# Side-chain replacements in a minibinder against a DinB superfamily protein

The site on this DinB superfamily protein from Ohtaekwangia posed a problem of mixed chemistry. Its helices displayed isoleucine, valine and methionine beside asparagine and arginine, so a binder had to cover nonpolar surface without stranding polar groups away from water.

Target sequence: MKRFLDTWDINNRINLLLLDSFTEEQFRKLLSGHRKADLTKHFVHIYNTRLLWLEQNDPTLANGLEKLNDHGLEKETLKEGLGKTGDAITQLIQKTMREGKVKSFSTPYEFLVFMISHEAQCRNKIVMTSISIMN

Starting minibinder, 74 residues: MTVEEFKQFASKHIDKEKENARALMEALGMDPNDKELLKAFMGEKLDDLKSVAAEKYPEDAEELIKEFEEKVNQ

A model of the two together, with the target as the first chain:
């Protein structure tokens, strides 16, 4: 249990560190470019995917959390959302490990591997996009 | 982005993804010091950075790619 929670915590901190590495101006510049919000779109995808899993497995963990879109999104709003959904998924991981089941996966371990891998893929897209834009 | 800025940004990205990969490897009961497994977890990310180095920084690409490879293998 502790190592699974530590793994998720590291993943969450990496997401927040990546978001914090962009100035508000850099964050906003992406909104004005081609496919505007490409950087924001990938962060929003992380958030909305977490919300989807919460709603499917325990809607009470999604209470007060709303789907985000990238139109006029402030960096602080996204950061707060990633924090809240990160904490909610921590609770979901604990629940699924105690119950030994999670919707759409054979085991809670497969769920954890999927979430970590999927968000790492999203981060790679963010990094590649940011290199393009900061050029 | 200067070659030095790119190198620092890419290095930070490699470091953080390695940290995440090793933590997942430990959680799954794998050896977090298994370099071949770590390289497999890093796979596409490293290839993408090499491609950017070759395309955008051709004069420095060989050195950059070598440094990225070494950093993954640390």
């Amino acid at each position: 249990m502790k190592r699974f929670l530590d793994t998720w915590d590291i993943n969450n901190r990496i997401n927040l560190l990546l978001l914090d590495s962009f100035t508000e101006e850099q964050f906003r510049k992406l909104l004005s470019g081609h496919r505007k919000a490409d950087l924001t779109k990938h962060f929003v995808h992380i958030y909305n995917t977490r919300l989807l899993w919460l709603e499917q497995n325990d809607p009470t963990l999604a209470n007060g959390l709303e789907k985000l879109n990238d139109h006029g999104l402030e960096k602080e709003t996204l950061k707060e959302g990633l924090g809240k959904t990160g904490d909610a998924i921590t609770q979901l991981i604990q629940k699924t490990m105690r119950e030994g089941k999670v919707k759409s996966f054979s085991t809670p371990y497969e769920f954890l591997v999927f979430m970590i891998s999927h968000e790492a893929q999203c981060r790679n897209k963010i990094v590649m996009t940011s290199i393009s834009i900061m050029n | 982005m200067t070659v030095e800025e790119f190198k620092q940004f890419a290095s930070k990205h490699i470091d953080k993804e390695k940290e995440n990969a090793r933590a997942l490897m430990e959680a799954l009961g794998m050896d977090p010091n298994d370099k071949e497994l770590l390289k497999a977890f890093m796979g596409e990310k490293l290839d993408d950075l090499k491609s950017v180095a070759a395309e955008k920084y051709p004069e420095d690409a060989e050195e950059l790619i070598k440094e990225f490879e070494e950093k993954v293998n640390q």

Every structure and binding effect described here was predicted by computation, not measured. Each variant was compared with the parent, meaning the best design up to that point, and all replacements were in the binder.

## 1. F9→L

F9→L was far inferior to the starting design by the score. In binder helix 1, F9 had rested against target V127, S130 and I131, whereas the leucine variant could not be placed reliably. This parent may have depended on the ring's particular fit.

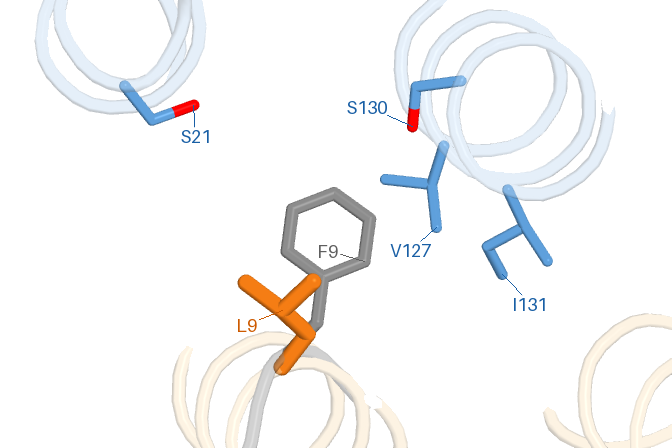
F9→L, with the old side chain gray, the new one orange and target S21, V127, S130 and I131 blue. The close-ups each come from a single predicted structure, whose polar contacts are dashed; some don't hold up in repeat predictions, and the text doesn't count them.

## 2. D48→S

With D48→S, the modelled interaction became much weaker. D48, in binder helix 2, had hydrogen-bonded to target N124 and touched M128. Serine, shorter and uncharged, probably could not do the same, though no dependable pose emerged to confirm it.

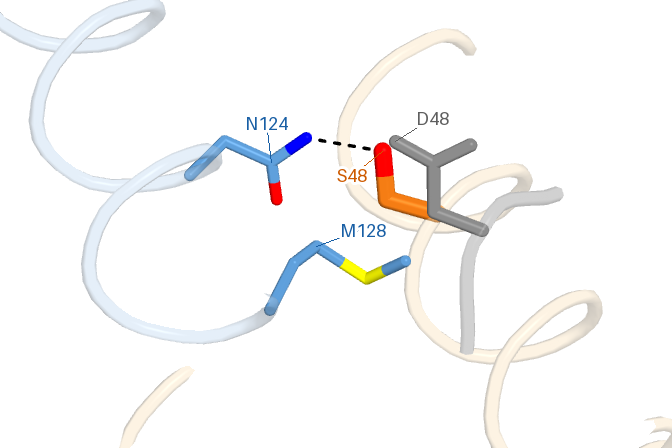
D48→S beside target N124 and M128.

## 3. E17→Q

E17→Q greatly weakened the modelled interaction. E17, in binder helix 1, had formed a salt bridge with target R123. Glutamine kept roughly the same shape, yet the binder's placement became uncertain, suggesting that the negative charge mattered.

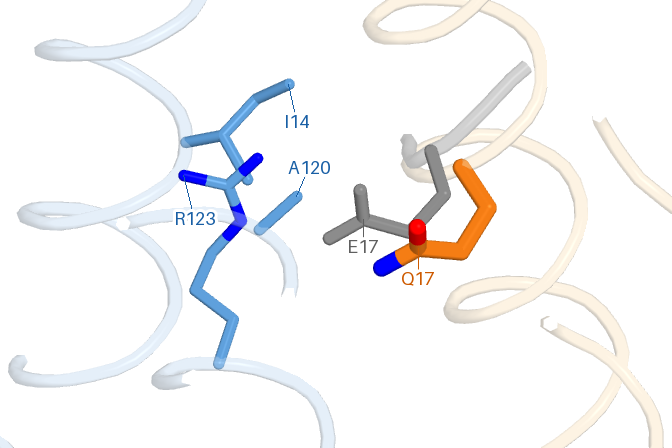
E17→Q with target I14, A120 and R123.

## 4. E17→R

The charge reversal E17→R was also far inferior by the score, and gave no trustworthy pose. Where glutamate had attracted target R123, arginine would be expected to repel it.

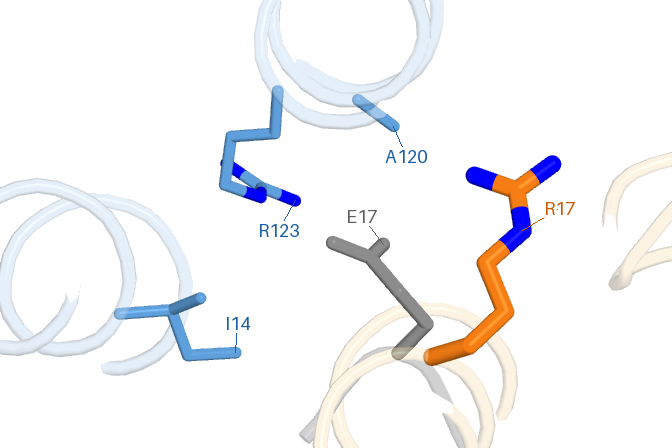
E17→R near target I14, A120 and R123.

## 5. F9→Y/E19→K/K56→R

Together, F9→Y/E19→K/K56→R made the modelled interaction much weaker. Binder F9 had covered the nonpolar patch around target V127, binder E19 had lain against target I10, and K56 in binder helix 2 had grazed target N135. An added hydroxyl or a reversed charge could have been costly, but the complex was unresolved and no single replacement could be blamed.

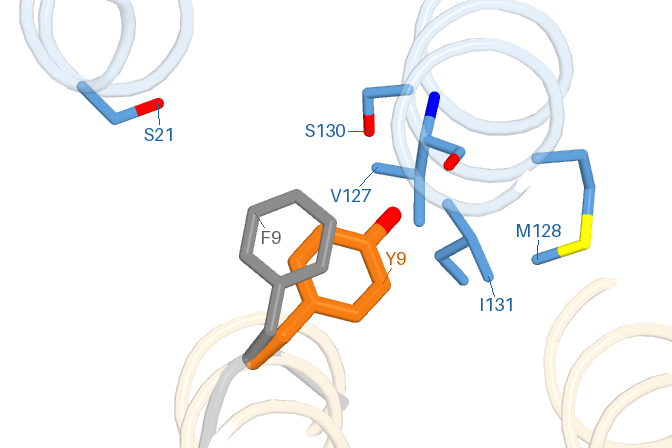
F9→Y among target S21, V127, M128, S130 and I131.

## 6. H13→F/A23→I/K45→Y

By the score, H13→F/A23→I/K45→Y was far inferior. Binder H13 had hydrogen-bonded to target N124 and touched V127, while binder A23 had met target T7 and binder K45 had lain along target A120 and N124. Phenylalanine could not supply that hydrogen bond, and the other replacements added bulk. Without a credible pose, these possible causes stayed entangled.

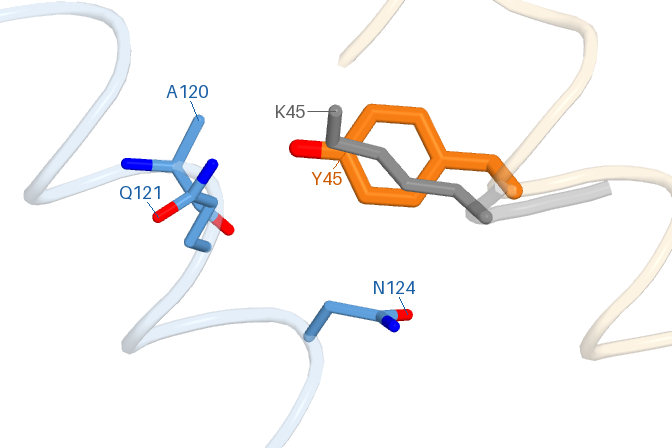
K45→Y beside target A120, Q121 and N124.

## 7. K56→G

The modelled interaction weakened sharply with K56→G, leaving the binding mode uncertain. Binder K56 had only brushed target N135, so the contacts did not explain the loss. Glycine may have loosened helix 2.

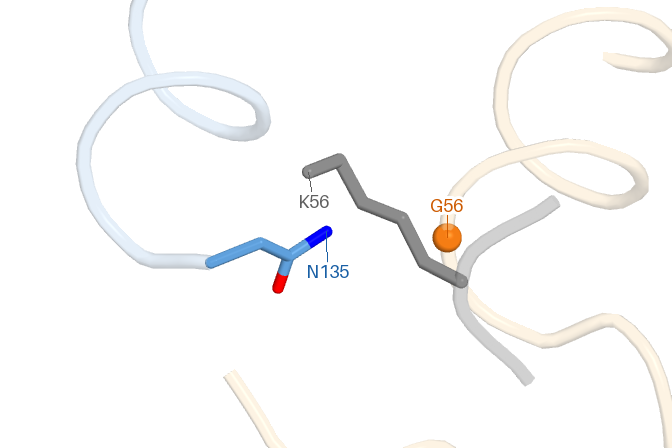
K56→G next to target N135.

## 8. V52→Y

V52→Y proved far inferior by the score. V52, in binder helix 2, had just reached target M128 and I131. Tyrosine yielded no settled arrangement, perhaps because its ring was too large for the gap.

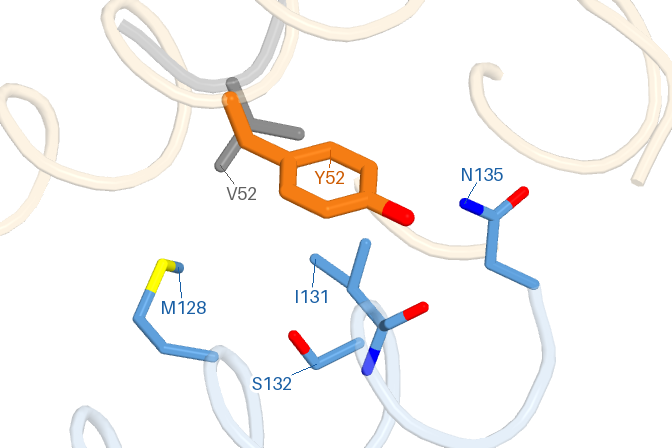
V52→Y with target M128, I131, S132 and N135.

## 9. K16→M/E17→K/N20→I

K16→M/E17→K/N20→I left the modelled interaction much weaker. In binder helix 1, K16 had contacted target I14, and binder N20 had contacted target N11 and I14. The variant lacked both a reliable pose and the acid that had paired with target R123. That fitted the earlier E17 results, but the other two replacements could not be judged separately.

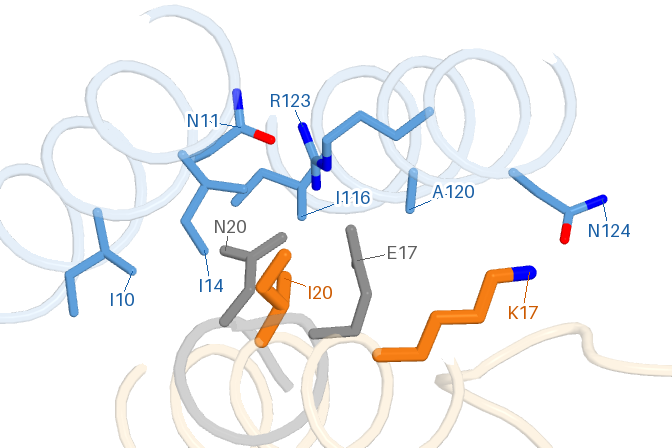
N20→I and E17→K amid target residues including I10, N11, I14, I116 and R123.

## 10. A23→T/A27→I/E44→L

The combination A23→T/A27→I/E44→L was far inferior by the score. Binder A23 had sat against target T7, binder A27 against target R3 and F4, and binder E44 had skimmed target N124. Branched side chains might have crowded the close approach of helix 1, but the new geometry was too uncertain to tell.

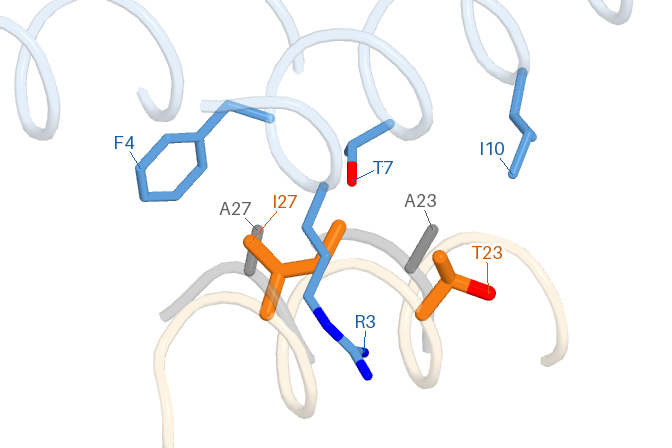
A27→I and A23→T facing target R3, F4, T7 and I10.

## 11. A23→V

On its own, A23→V made the modelled interaction much weaker. Alanine's contact with target T7 gave way to an ill-defined complex. Valine, like the isoleucine and threonine tried here, branches near the backbone, which suggested limited room. However, every variant so far had lost its pose, so the starting design may simply have been fragile.

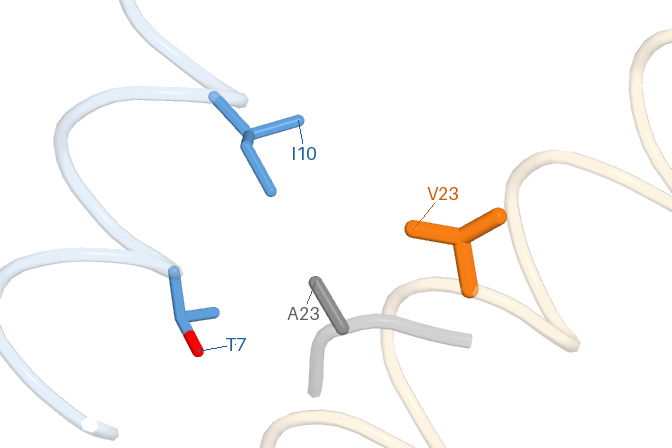
A23→V beside target T7 and I10.

## 12. N20→L

N20→L strengthened the modelled interaction and became the parent. Binder N20 had touched target N11 and I14; leucine kept both and added T7, I10 and I116. A nonpolar, helix-friendly side chain probably suited this isoleucine-rich surface better than an amide, which is costly to remove from water.

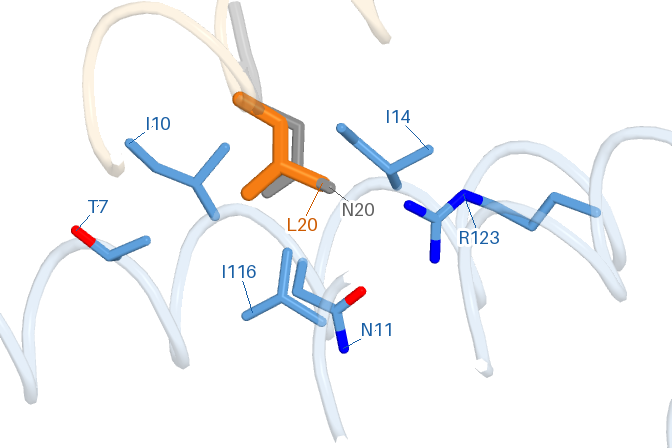
N20→L among target T7, I10, N11, I14, I116 and R123.

## 13. F9→L

Repeated on the parent containing L20, F9→L was superior by the score and was carried forward. The ring had contacted target V127, S130 and I131, whereas leucine held only I131, against which binder V52 now also settled. The smaller side chain may have let the helices seat differently. The contrast with variant 1 suggested that this was useful only once L20 anchored the binder.

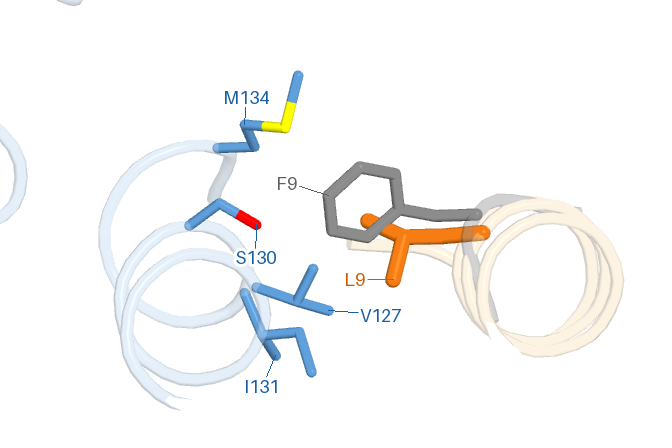
F9→L with target V127, S130, I131 and M134.

## 14. K45→V

K45→V left the score essentially unchanged and was not kept. Lysine in binder helix 2 had leaned on target N124, while valine only grazed N124 and M128. Binder L28 also lost its contact with target F4. Neither contact appeared decisive in this parent.

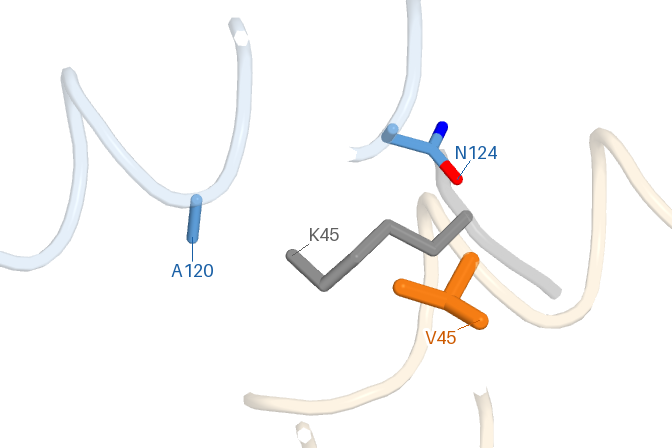
K45→V near target A120 and N124.

## 15. F6→L/K16→Y/K45→Q

The modelled interaction grew stronger with F6→L/K16→Y/K45→Q, and all three entered the parent. Binder L6 retained the contact with target I131, as Q45 did with target N124. Binder Y16 extended lysine's contact with target I14 to L17. Elsewhere, binder M1 exchanged a backbone hydrogen bond to target N135 for one to the backbone of M134, and binder L20 lost touch with target I14. The tyrosine's wider nonpolar coverage was a plausible contributor, but no variant isolated it.

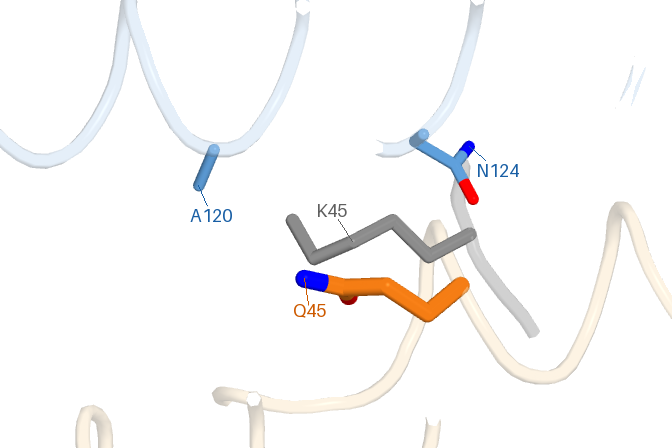
K45→Q beside target A120 and N124.

## 16. E26→V

By the score, E26→V was about level with the parent, which was retained. At this position in binder helix 1, glutamate and valine both rested against target R3. The glutamate had formed no salt bridge there, which may explain why its charge was dispensable.

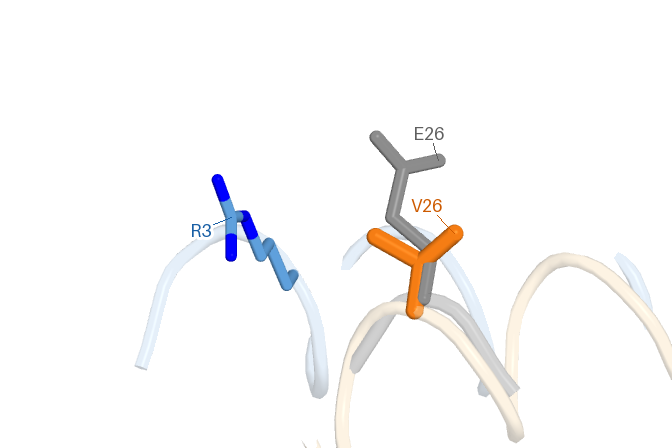
E26→V next to target R3.

## 17. Y57→E

Y57→E was far inferior by the score. From a binder loop, Y57 had hydrogen-bonded to target N135, but glutamate found no lasting partner. Binder M1 lost its backbone bond to target M134, and binder L9 and E19 left target I131 and I10, respectively. New contacts from binder H13, L20 and L24 to target R123, I14 and V113 did not compensate. Tyrosine's reach may have helped secure that end of the interface.

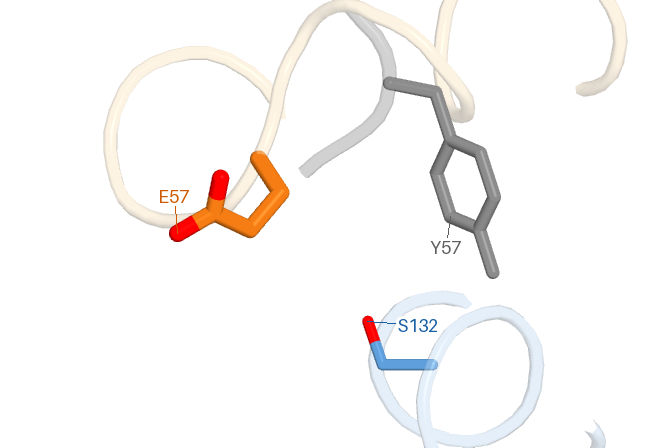
Y57→E near target S132.

## 18. M1→W/H13→R/L28→M

With M1→W/H13→R/L28→M, the modelled interaction became much weaker, and the binder shifted. Binder W1 still touched target M134 but lacked methionine's backbone bond to it, instead bonding to the backbone of target S21 and contacting S21, F22 and S130. Binder R13 lost histidine's hydrogen bond to target N124, and binder M28 did not maintain the contact with target F4.

Binder L6 and L9 both left target I131, with L9 moving onto target L17, L18 and S21, and the salt bridge from binder E19 to target R13 broke. The new contacts apparently did not repay those lost, though the shift could not be assigned to one replacement.

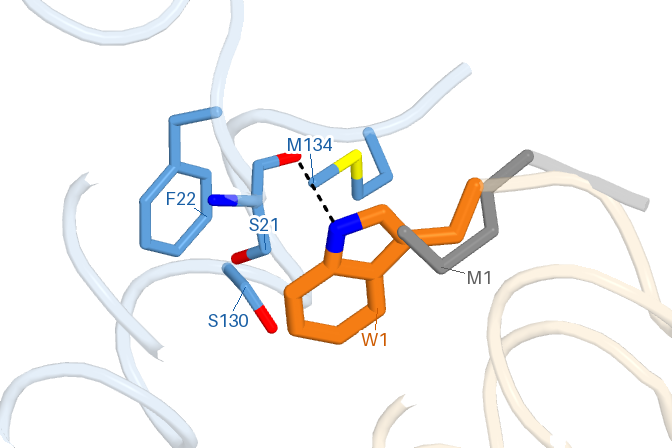
M1→W with target S21, F22, S130 and M134.

## The resulting design

Variant 15 was the best overall. It carried F6→L/F9→L/K16→Y/N20→L/K45→Q, was far superior to the start by the score, and had a confidently predicted interface.

Final sequence: MTVEELKQLASKHIDYEKELARALMEALGMDPNDKELLKAFMGEQLDDLKSVAAEKYPEDAEELIKEFEEKVNQ

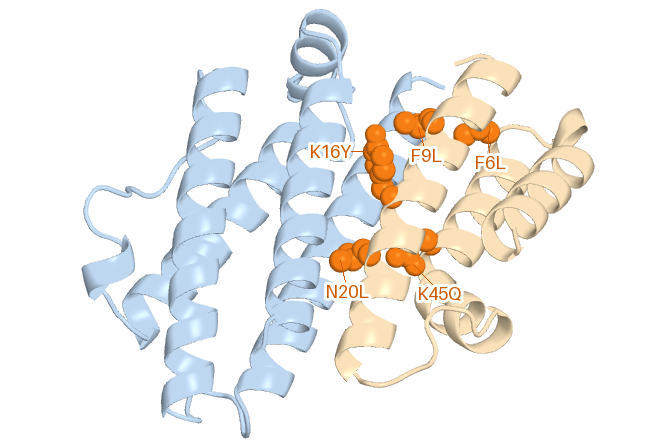
The whole final complex, with the target pale blue, the binder pale orange and side chains differing from the start as orange spheres.

## What the predictions favored for this target

The predictions favored a largely nonpolar face on binder helix 1. Leucine at position 20, against target T7, I10, N11 and I116, had the clearest support. With it present, leucine was preferred at binder position 9, by target V127 and I131. Binder L6 on target I131 and binder Y16 over target I14 and L17 were supported only jointly with Q45. From helix 2, binder L49 and V52 covered target M128.

Around this packing, the predictions favored matched polar partners: an acid at binder position 17 for target R123, hydrogen bonds from binder H13 and D48 to target N124, and binder Y57 reaching target N135. Binder positions 26 and 45 each tolerated valine.

They disfavored removing the acids at binder positions 17 and 48, and introducing branching at 23, tyrosine at 52, glycine at 56 or glutamate at 57. Most of those warnings came from the apparently fragile starting design, and F9→L showed that the same replacement could fare differently in another parent.